Scientist: The target is a prophage protein from Enterobacteriaceae: MKRDVFEVITDAEHAIGYTNQALAVLDLWLDSMGIEDDTEANRIAAVHSLVHESLTWLKKATGINEE

The starting design is a 94-residue minibinder: STEEEMIEARIQRFKGLLETLKEAKQRKKKLKKEVKENPGSKFAQKRYEIAIENADGFEAVLELMLENLIKMSGGNDPYVQEAAKEFEEIVKSD

A model of the two together, with the target as the first chain:
């Protein structure tokens, strides 16, 4: 079965939306942390960075915010 | 103080997310225009529907973050009140 390029683009655009929400939830998680949580905050920040990189590739693939 | 520094960092994170919401709202407007200019395009219509869903979903998450920020600050922090006002203006400009 041949995959429609428009379906790939729109599926990726859905993923962008969920990824943006995930990044915001990770920020909310960081907001819940106190000063004694330095190690865990750094771990969450590392996950946030990886998720943000995935978002960058999705934007590139769909052409969103491309200049 | 460390507590004040943490609240300020939370405000800055929220303000960064407001820019993302603005971008989502702008994309929604752009795609609405493309639908009007291409009334038979199912692709344009689908992309517009996704942009609506994405903007609405992101707005809902930011509303939760703002509620948490207000709770943490006791509701009287002038910078939190400013951020709340900015959020309201972005939502209303739809």
């Amino acid at each position: 079965m041949k995959r429609d390029v428009f379906e790939v683009i729109t599926d990726a655009e859905h993923a962008i939306g969920y990824t943006n929400q995930a990044l915001a939830v990770l920020d909310l998680w960081l907001d819940s942390m106190g000063i004694e949580d330095d190690t865990e905050a750094n771990r969450i920040a590392a996950v946030h960075s990886l998720v943000h990189e995935s978002l960058t590739w999705l934007k590139k693939a769909t052409g969103i915010n491309e200049e | 103080s460390t507590e004040e520094e943490m609240i300020e960092a939370r405000i800055q994170r929220f303000k960064g997310l407001l820019e993302t919401l603005k971008e989502a709202k702008q994309r929604k407007k752009k795609l609405k225009k493309e639908v009007k200019e291409n009334p038979g395009s199912k692709f344009a219509q689908k992309r517009y529907e996704i942009a609506i869903e994405n903007a609405d979903g992101f707005e809902a998450v930011l509303e939760l973050m703002l509620e948490n920020l207000i709770k943490m600050s006791g509701g009287n922090d002038p910078y939190v009140q400013e951020a709340a006002k900015e959020f309201e203006e972005i939502v209303k400009s739809d």

How does it sit?

Colleague: Binder helix 2 lays Phe43, Ile50, Phe58, Val61 and Met65 along the target's helical stretch from Phe6 to Leu28, with helix 1 alongside. Binder arginines pair with target Glu13 and Asp31. All structures and outcomes here are computed predictions, not measurements.

Scientist: What does R13F/E53D do to the interaction?

Colleague: It is predicted to loosen it. Binder Arg13 forms a salt bridge with target Asp31, whereas the uncharged Phe13 lies against target Leu28 and Trp29, and the pose shifts. Binder Asp53 gains hydrogen bonds to target His14 and Tyr18, apparently too little compensation.

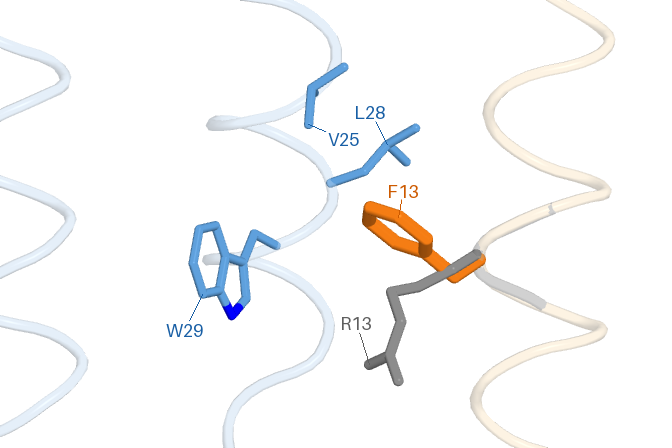
R13F near target Val25, Leu28 and Trp29 (blue), with the old binder overlaid on the new pose, the old side chain gray and the new orange. These views use one predicted model apiece and draw its polar contacts as dashes; the text counts only contacts that most of the models share.

Scientist: Does R27L/F58H lose affinity?

Colleague: Yes, predicted affinity falls sharply. Binder Leu27 keeps target Ile64 but cannot replace arginine's bridge to Glu13. Binder Phe58 touches target Asn20 and Gln21, while the more polar histidine retains only Asn20. Either mutation could be responsible.

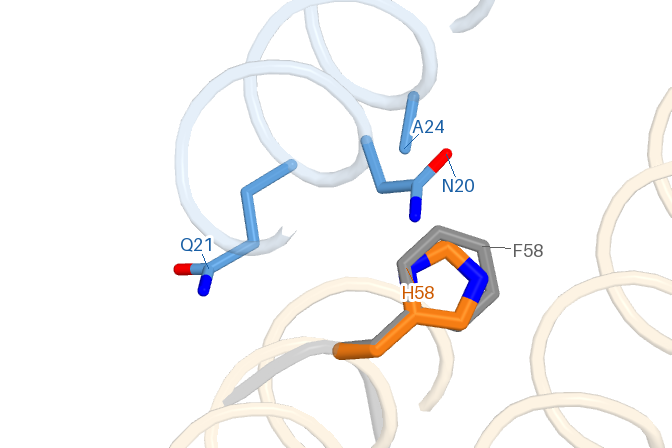
F58H beside target Asn20, Gln21 and Ala24.

Scientist: Judge M6R/E23V: does binding drop?

Colleague: Yes, modelled binding drops. Binder Met6 rests on target Gly34, in a loop that arginine only grazes, so a nonpolar side chain may suit it better. Binder position 23 makes no lasting target contact either way.

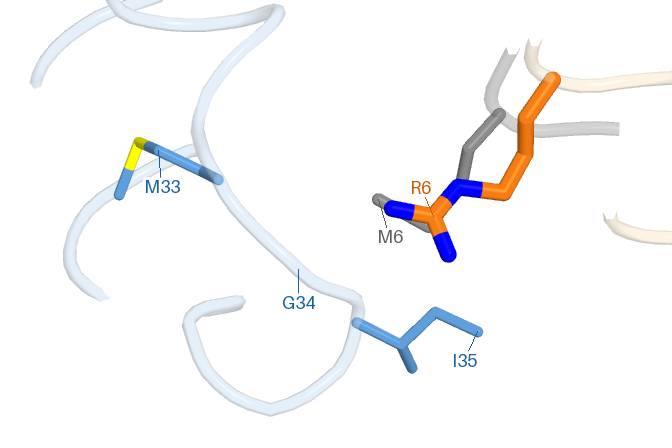
M6R beside target Met33, Gly34 and Ile35.

Scientist: Should T2Y/I50K be avoided?

Colleague: Yes, predicted binding drops steeply, with no reliable pose. In the current lead, binder Thr2 touches target Ile35, and binder Ile50 nestles among target Thr10, Glu13 and His14. Burying lysine's charge there may be costly, though neither mutation is tested alone.

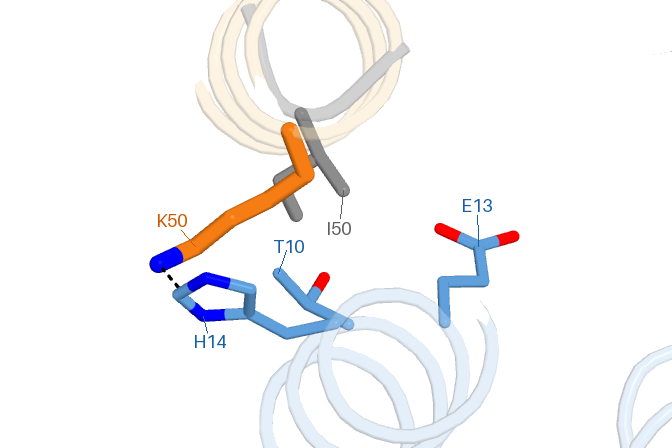
I50K among target Thr10, Glu13 and His14.

Scientist: Tell me whether N54Y gains or loses affinity.

Colleague: It loses much of its predicted affinity, and its placement becomes uncertain. Binder Asn54 hydrogen-bonds to the backbone of target Glu13 and sits against Gly17. Glycine lets helices approach closely, probably leaving no room for tyrosine.

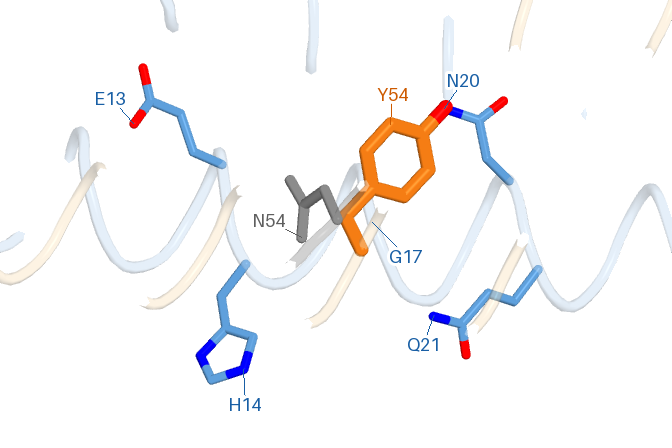
N54Y near target Glu13, Gly17 and Asn20.

Scientist: Is complex formation favoured or disfavoured by L62F?

Colleague: Strongly disfavoured in the prediction, with no dependable pose. Binder Leu62 only brushes target Ala24, so lost contact hardly explains this. The larger ring may crowd the interface or the binder's own core.

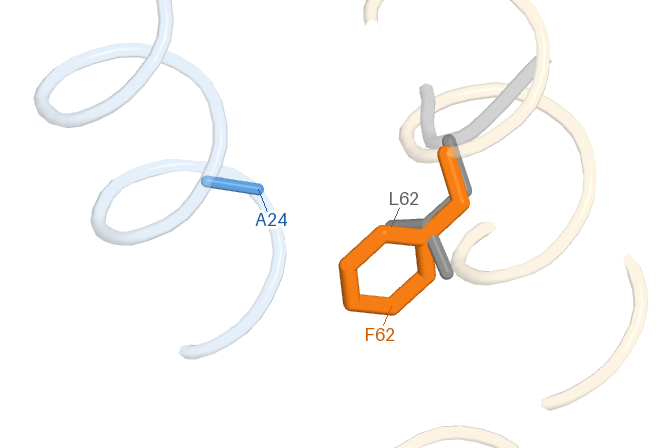
L62F near target Ala24, with the mutant overlaid on the earlier pose.

Scientist: Say what I50Y/M72H does to the interaction.

Colleague: It is expected to loosen it greatly, and no trustworthy arrangement emerges. Binder Met72 normally touches target Asp31. Tyrosine may be too bulky for binder Ile50's place against target Thr10, Glu13 and His14, but His72 could contribute too.

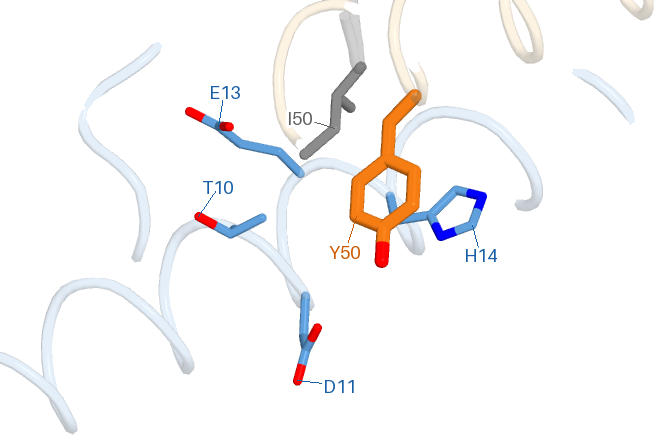
I50Y among target Thr10, Asp11, Glu13 and His14.

Scientist: Does the F43Y/N54H mutant lose affinity?

Colleague: Yes, the computed loss is large and the pose unresolved. Binder Phe43 ordinarily covers target Phe6, Ile9 and Thr10. The mutations aren't separated, but another ring at binder position 54 fits the idea of crowding at target Gly17.

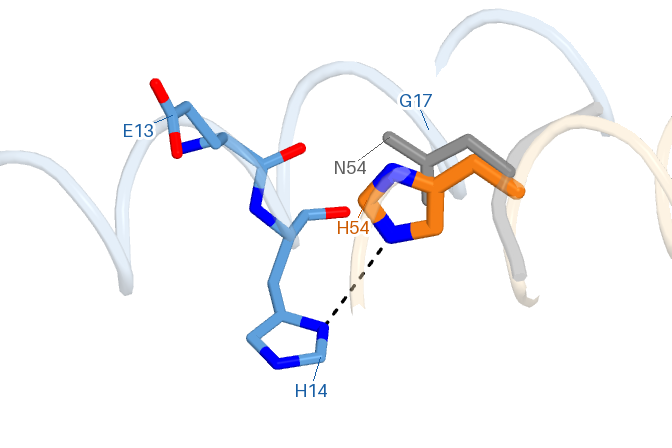
N54H beside target Glu13, His14 and Gly17.

Scientist: Judge R27L/N68M: does binding drop?

Colleague: No, predicted binding holds steady, and the start remains the current lead. Binder Met68 touches target Leu28 as asparagine does. Binder Leu27 loses the bridge to target Glu13, but binder Arg47 adds packing there. This hints that F58H drives the loss in R27L/F58H, unless Met68 compensates here.

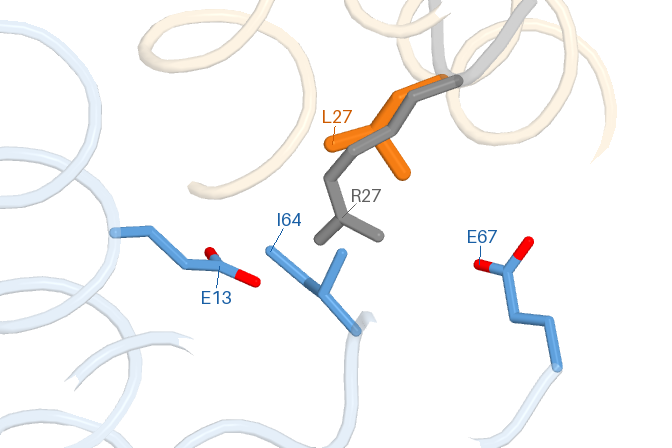
R27L near target Glu13, Ile64 and Glu67.

Scientist: Does L31R gain or lose affinity?

Colleague: It gains predicted affinity and becomes the current lead. Binder Leu31 has no stable target contact, whereas the long, positive arginine bridges target Glu13 and Glu67. Binder Lys30 and Arg47 also pair with that Glu67, although binder Arg27 lets go of target Glu13. Better charge matching across this acidic patch probably explains the gain.

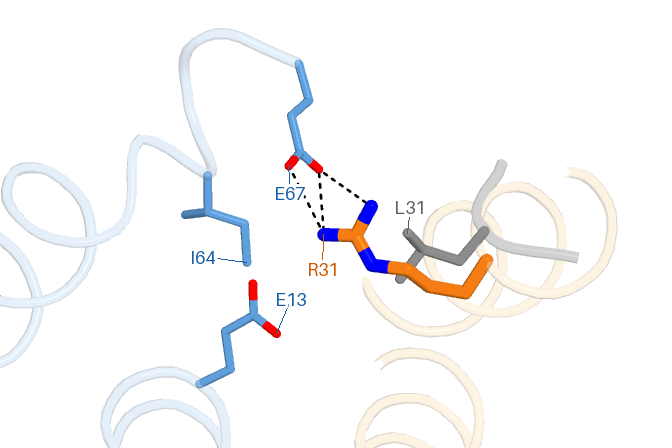
L31R near target Glu13, Ile64 and Glu67.

Scientist: Does R27W/F43Y favour or disfavour complex formation?

Colleague: It is predicted to disfavour it. Binder Trp27 touches target Ile64 and Glu67 but lacks the salt bridge arginine now makes to the latter, and binder Arg47 loses its bridge there too. Binder Tyr43 keeps target Phe6 and Thr10 but loses Ile9.

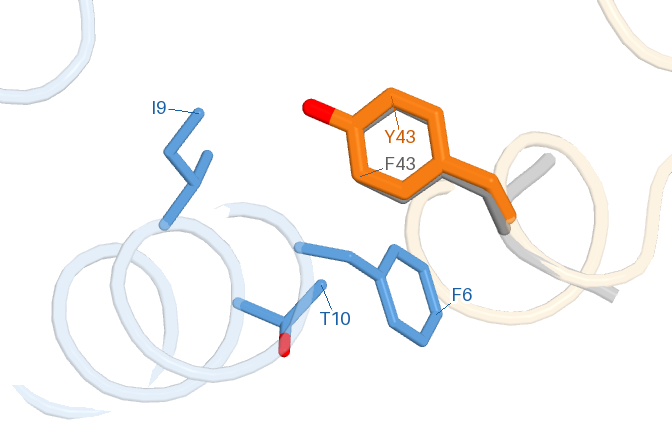
F43Y beside target Phe6, Ile9 and Thr10.

Scientist: What does K30D/F58Y do to the interaction?

Colleague: The modelled interaction loosens greatly. Binder Asp30 gives up lysine's bridge to target Glu67, and binder Arg31 and Arg47 lose theirs, plausibly because aspartate repels that glutamate. Binder Tyr58 also loses phenylalanine's contact with target Ala24, so both mutations may matter.

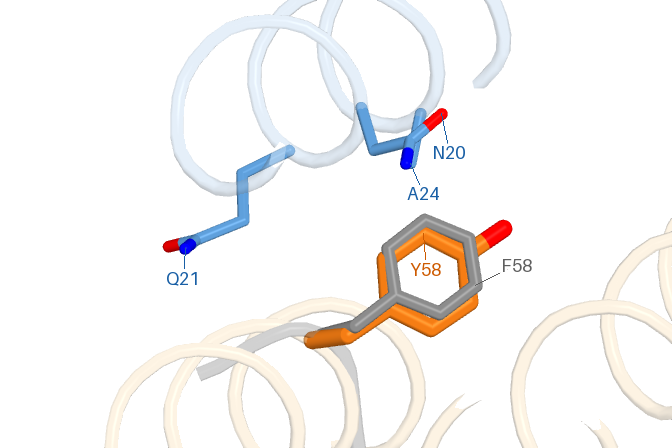
F58Y beside target Asn20, Gln21 and Ala24.

Scientist: Should F58L/N76D be avoided?

Colleague: No, it boosts predicted binding, and both mutations join the current lead. Binder Leu58 only skims target Asn20, Gln21 and Ala24, where phenylalanine packs. However, binder Arg13, Leu17 and Thr20 gain contacts with target Leu30, Asp27 and Asn20, respectively. The smaller side chain may let helix 1 settle closer. Binder loop position 76 has no steady target contact before or after, but could act indirectly.

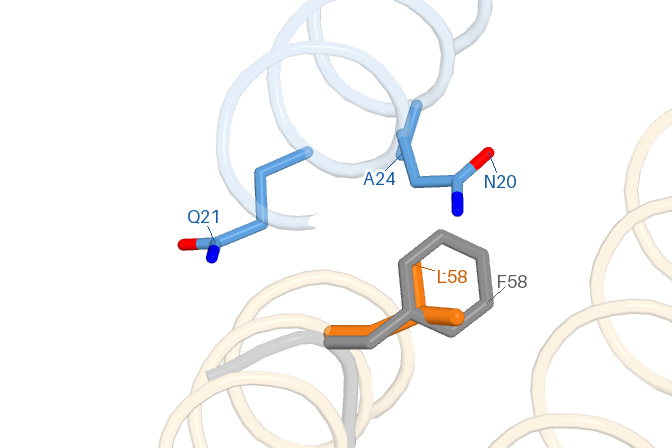
F58L beside target Asn20, Gln21 and Ala24.

Scientist: Does L17H/F43Y lose affinity?

Colleague: No, it gains predicted affinity, and both mutations carry forward. Binder His17 keeps leucine's contacts with target Ala24 and Asp27, reaches Leu23 and hydrogen-bonds to Asp27, which leucine's side chain cannot do. Binder Tyr43 again loses target Ile9, so histidine seems the likelier contributor, though it isn't isolated.

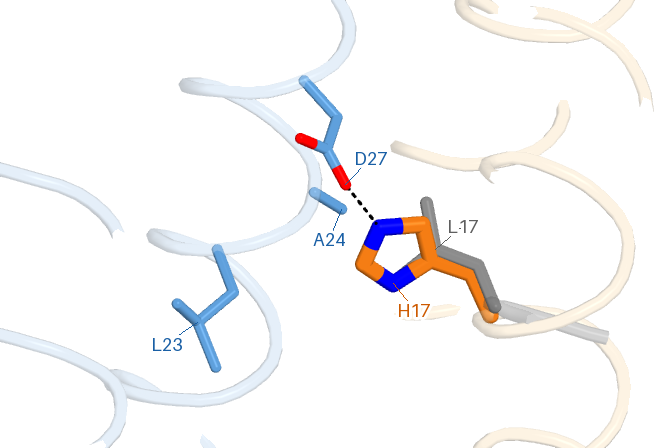
L17H beside target Leu23, Ala24 and Asp27.

Scientist: Judge R13K/R31Y: does binding drop?

Colleague: Yes, computed binding drops. Binder Lys13 bridges target Asp27 as well as Asp31 but loses Leu30. Binder Tyr31 scarcely reaches target Glu13 and Glu67, forfeiting arginine's salt bridges, a plausible cause. Binder Thr2 and Met6 also lose contacts with the target's loop.

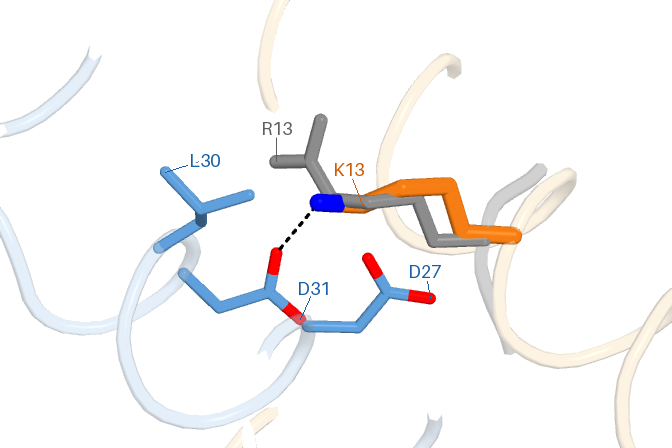
R13K beside target Asp27, Leu30 and Asp31.

Scientist: Should L62V be avoided?

Colleague: Not necessarily; it is predicted to be neutral, and the current lead keeps leucine. Binder Val62 gives up only a faint contact with target Ala24. Taken with L62F, this suggests the position tolerates shrinking better than growing.

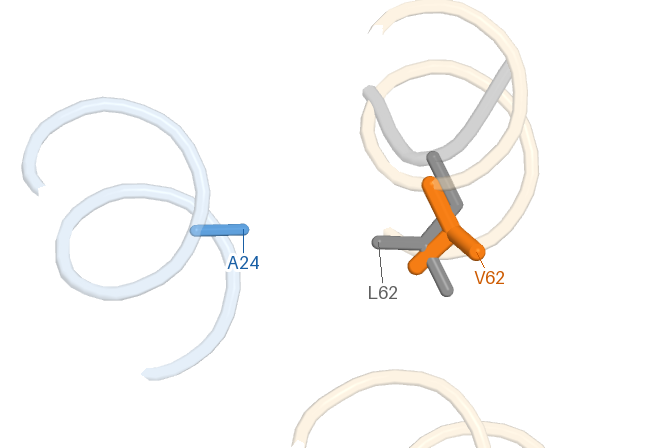
L62V near target Ala24.

Scientist: Which design ranks best overall?

Colleague: L17H/L31R/F43Y/F58L/N76D, whose modelled interface is confident and whose predicted binding is far better than the start's: STEEEMIEARIQRFKGHLETLKEAKQRKKKRKKEVKENPGSKYAQKRYEIAIENADGLEAVLELMLENLIKMSGGDDPYVQEAAKEFEEIVKSD

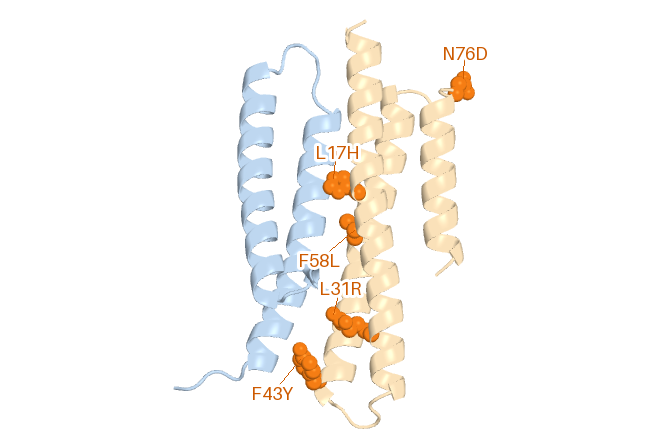
The whole final complex, with the target pale blue, the binder pale orange and side chains differing from the start as orange spheres.

Scientist: What does this target want from a binder?

Colleague: The predictions favour positive side chains facing its acidic patches: binder Arg27, Lys30, Arg31 and Arg47 around target Glu13 and Glu67, and binder Arg13 at target Asp31. A hydrogen-bond donor such as binder His17 appears to suit target Asp27. For packing, they favour a binder with Met6, an aromatic ring at 43, aliphatic Ile50, Leu58, Val61 and Met65, and compact Asn54 against the target's backbone.

They argue against rings at binder positions 54 and 62. Less certainly, since those mutations come paired, they also disfavour lysine or tyrosine at 50, polar rings at 58, and removing positive charge at 13, 30 or 31.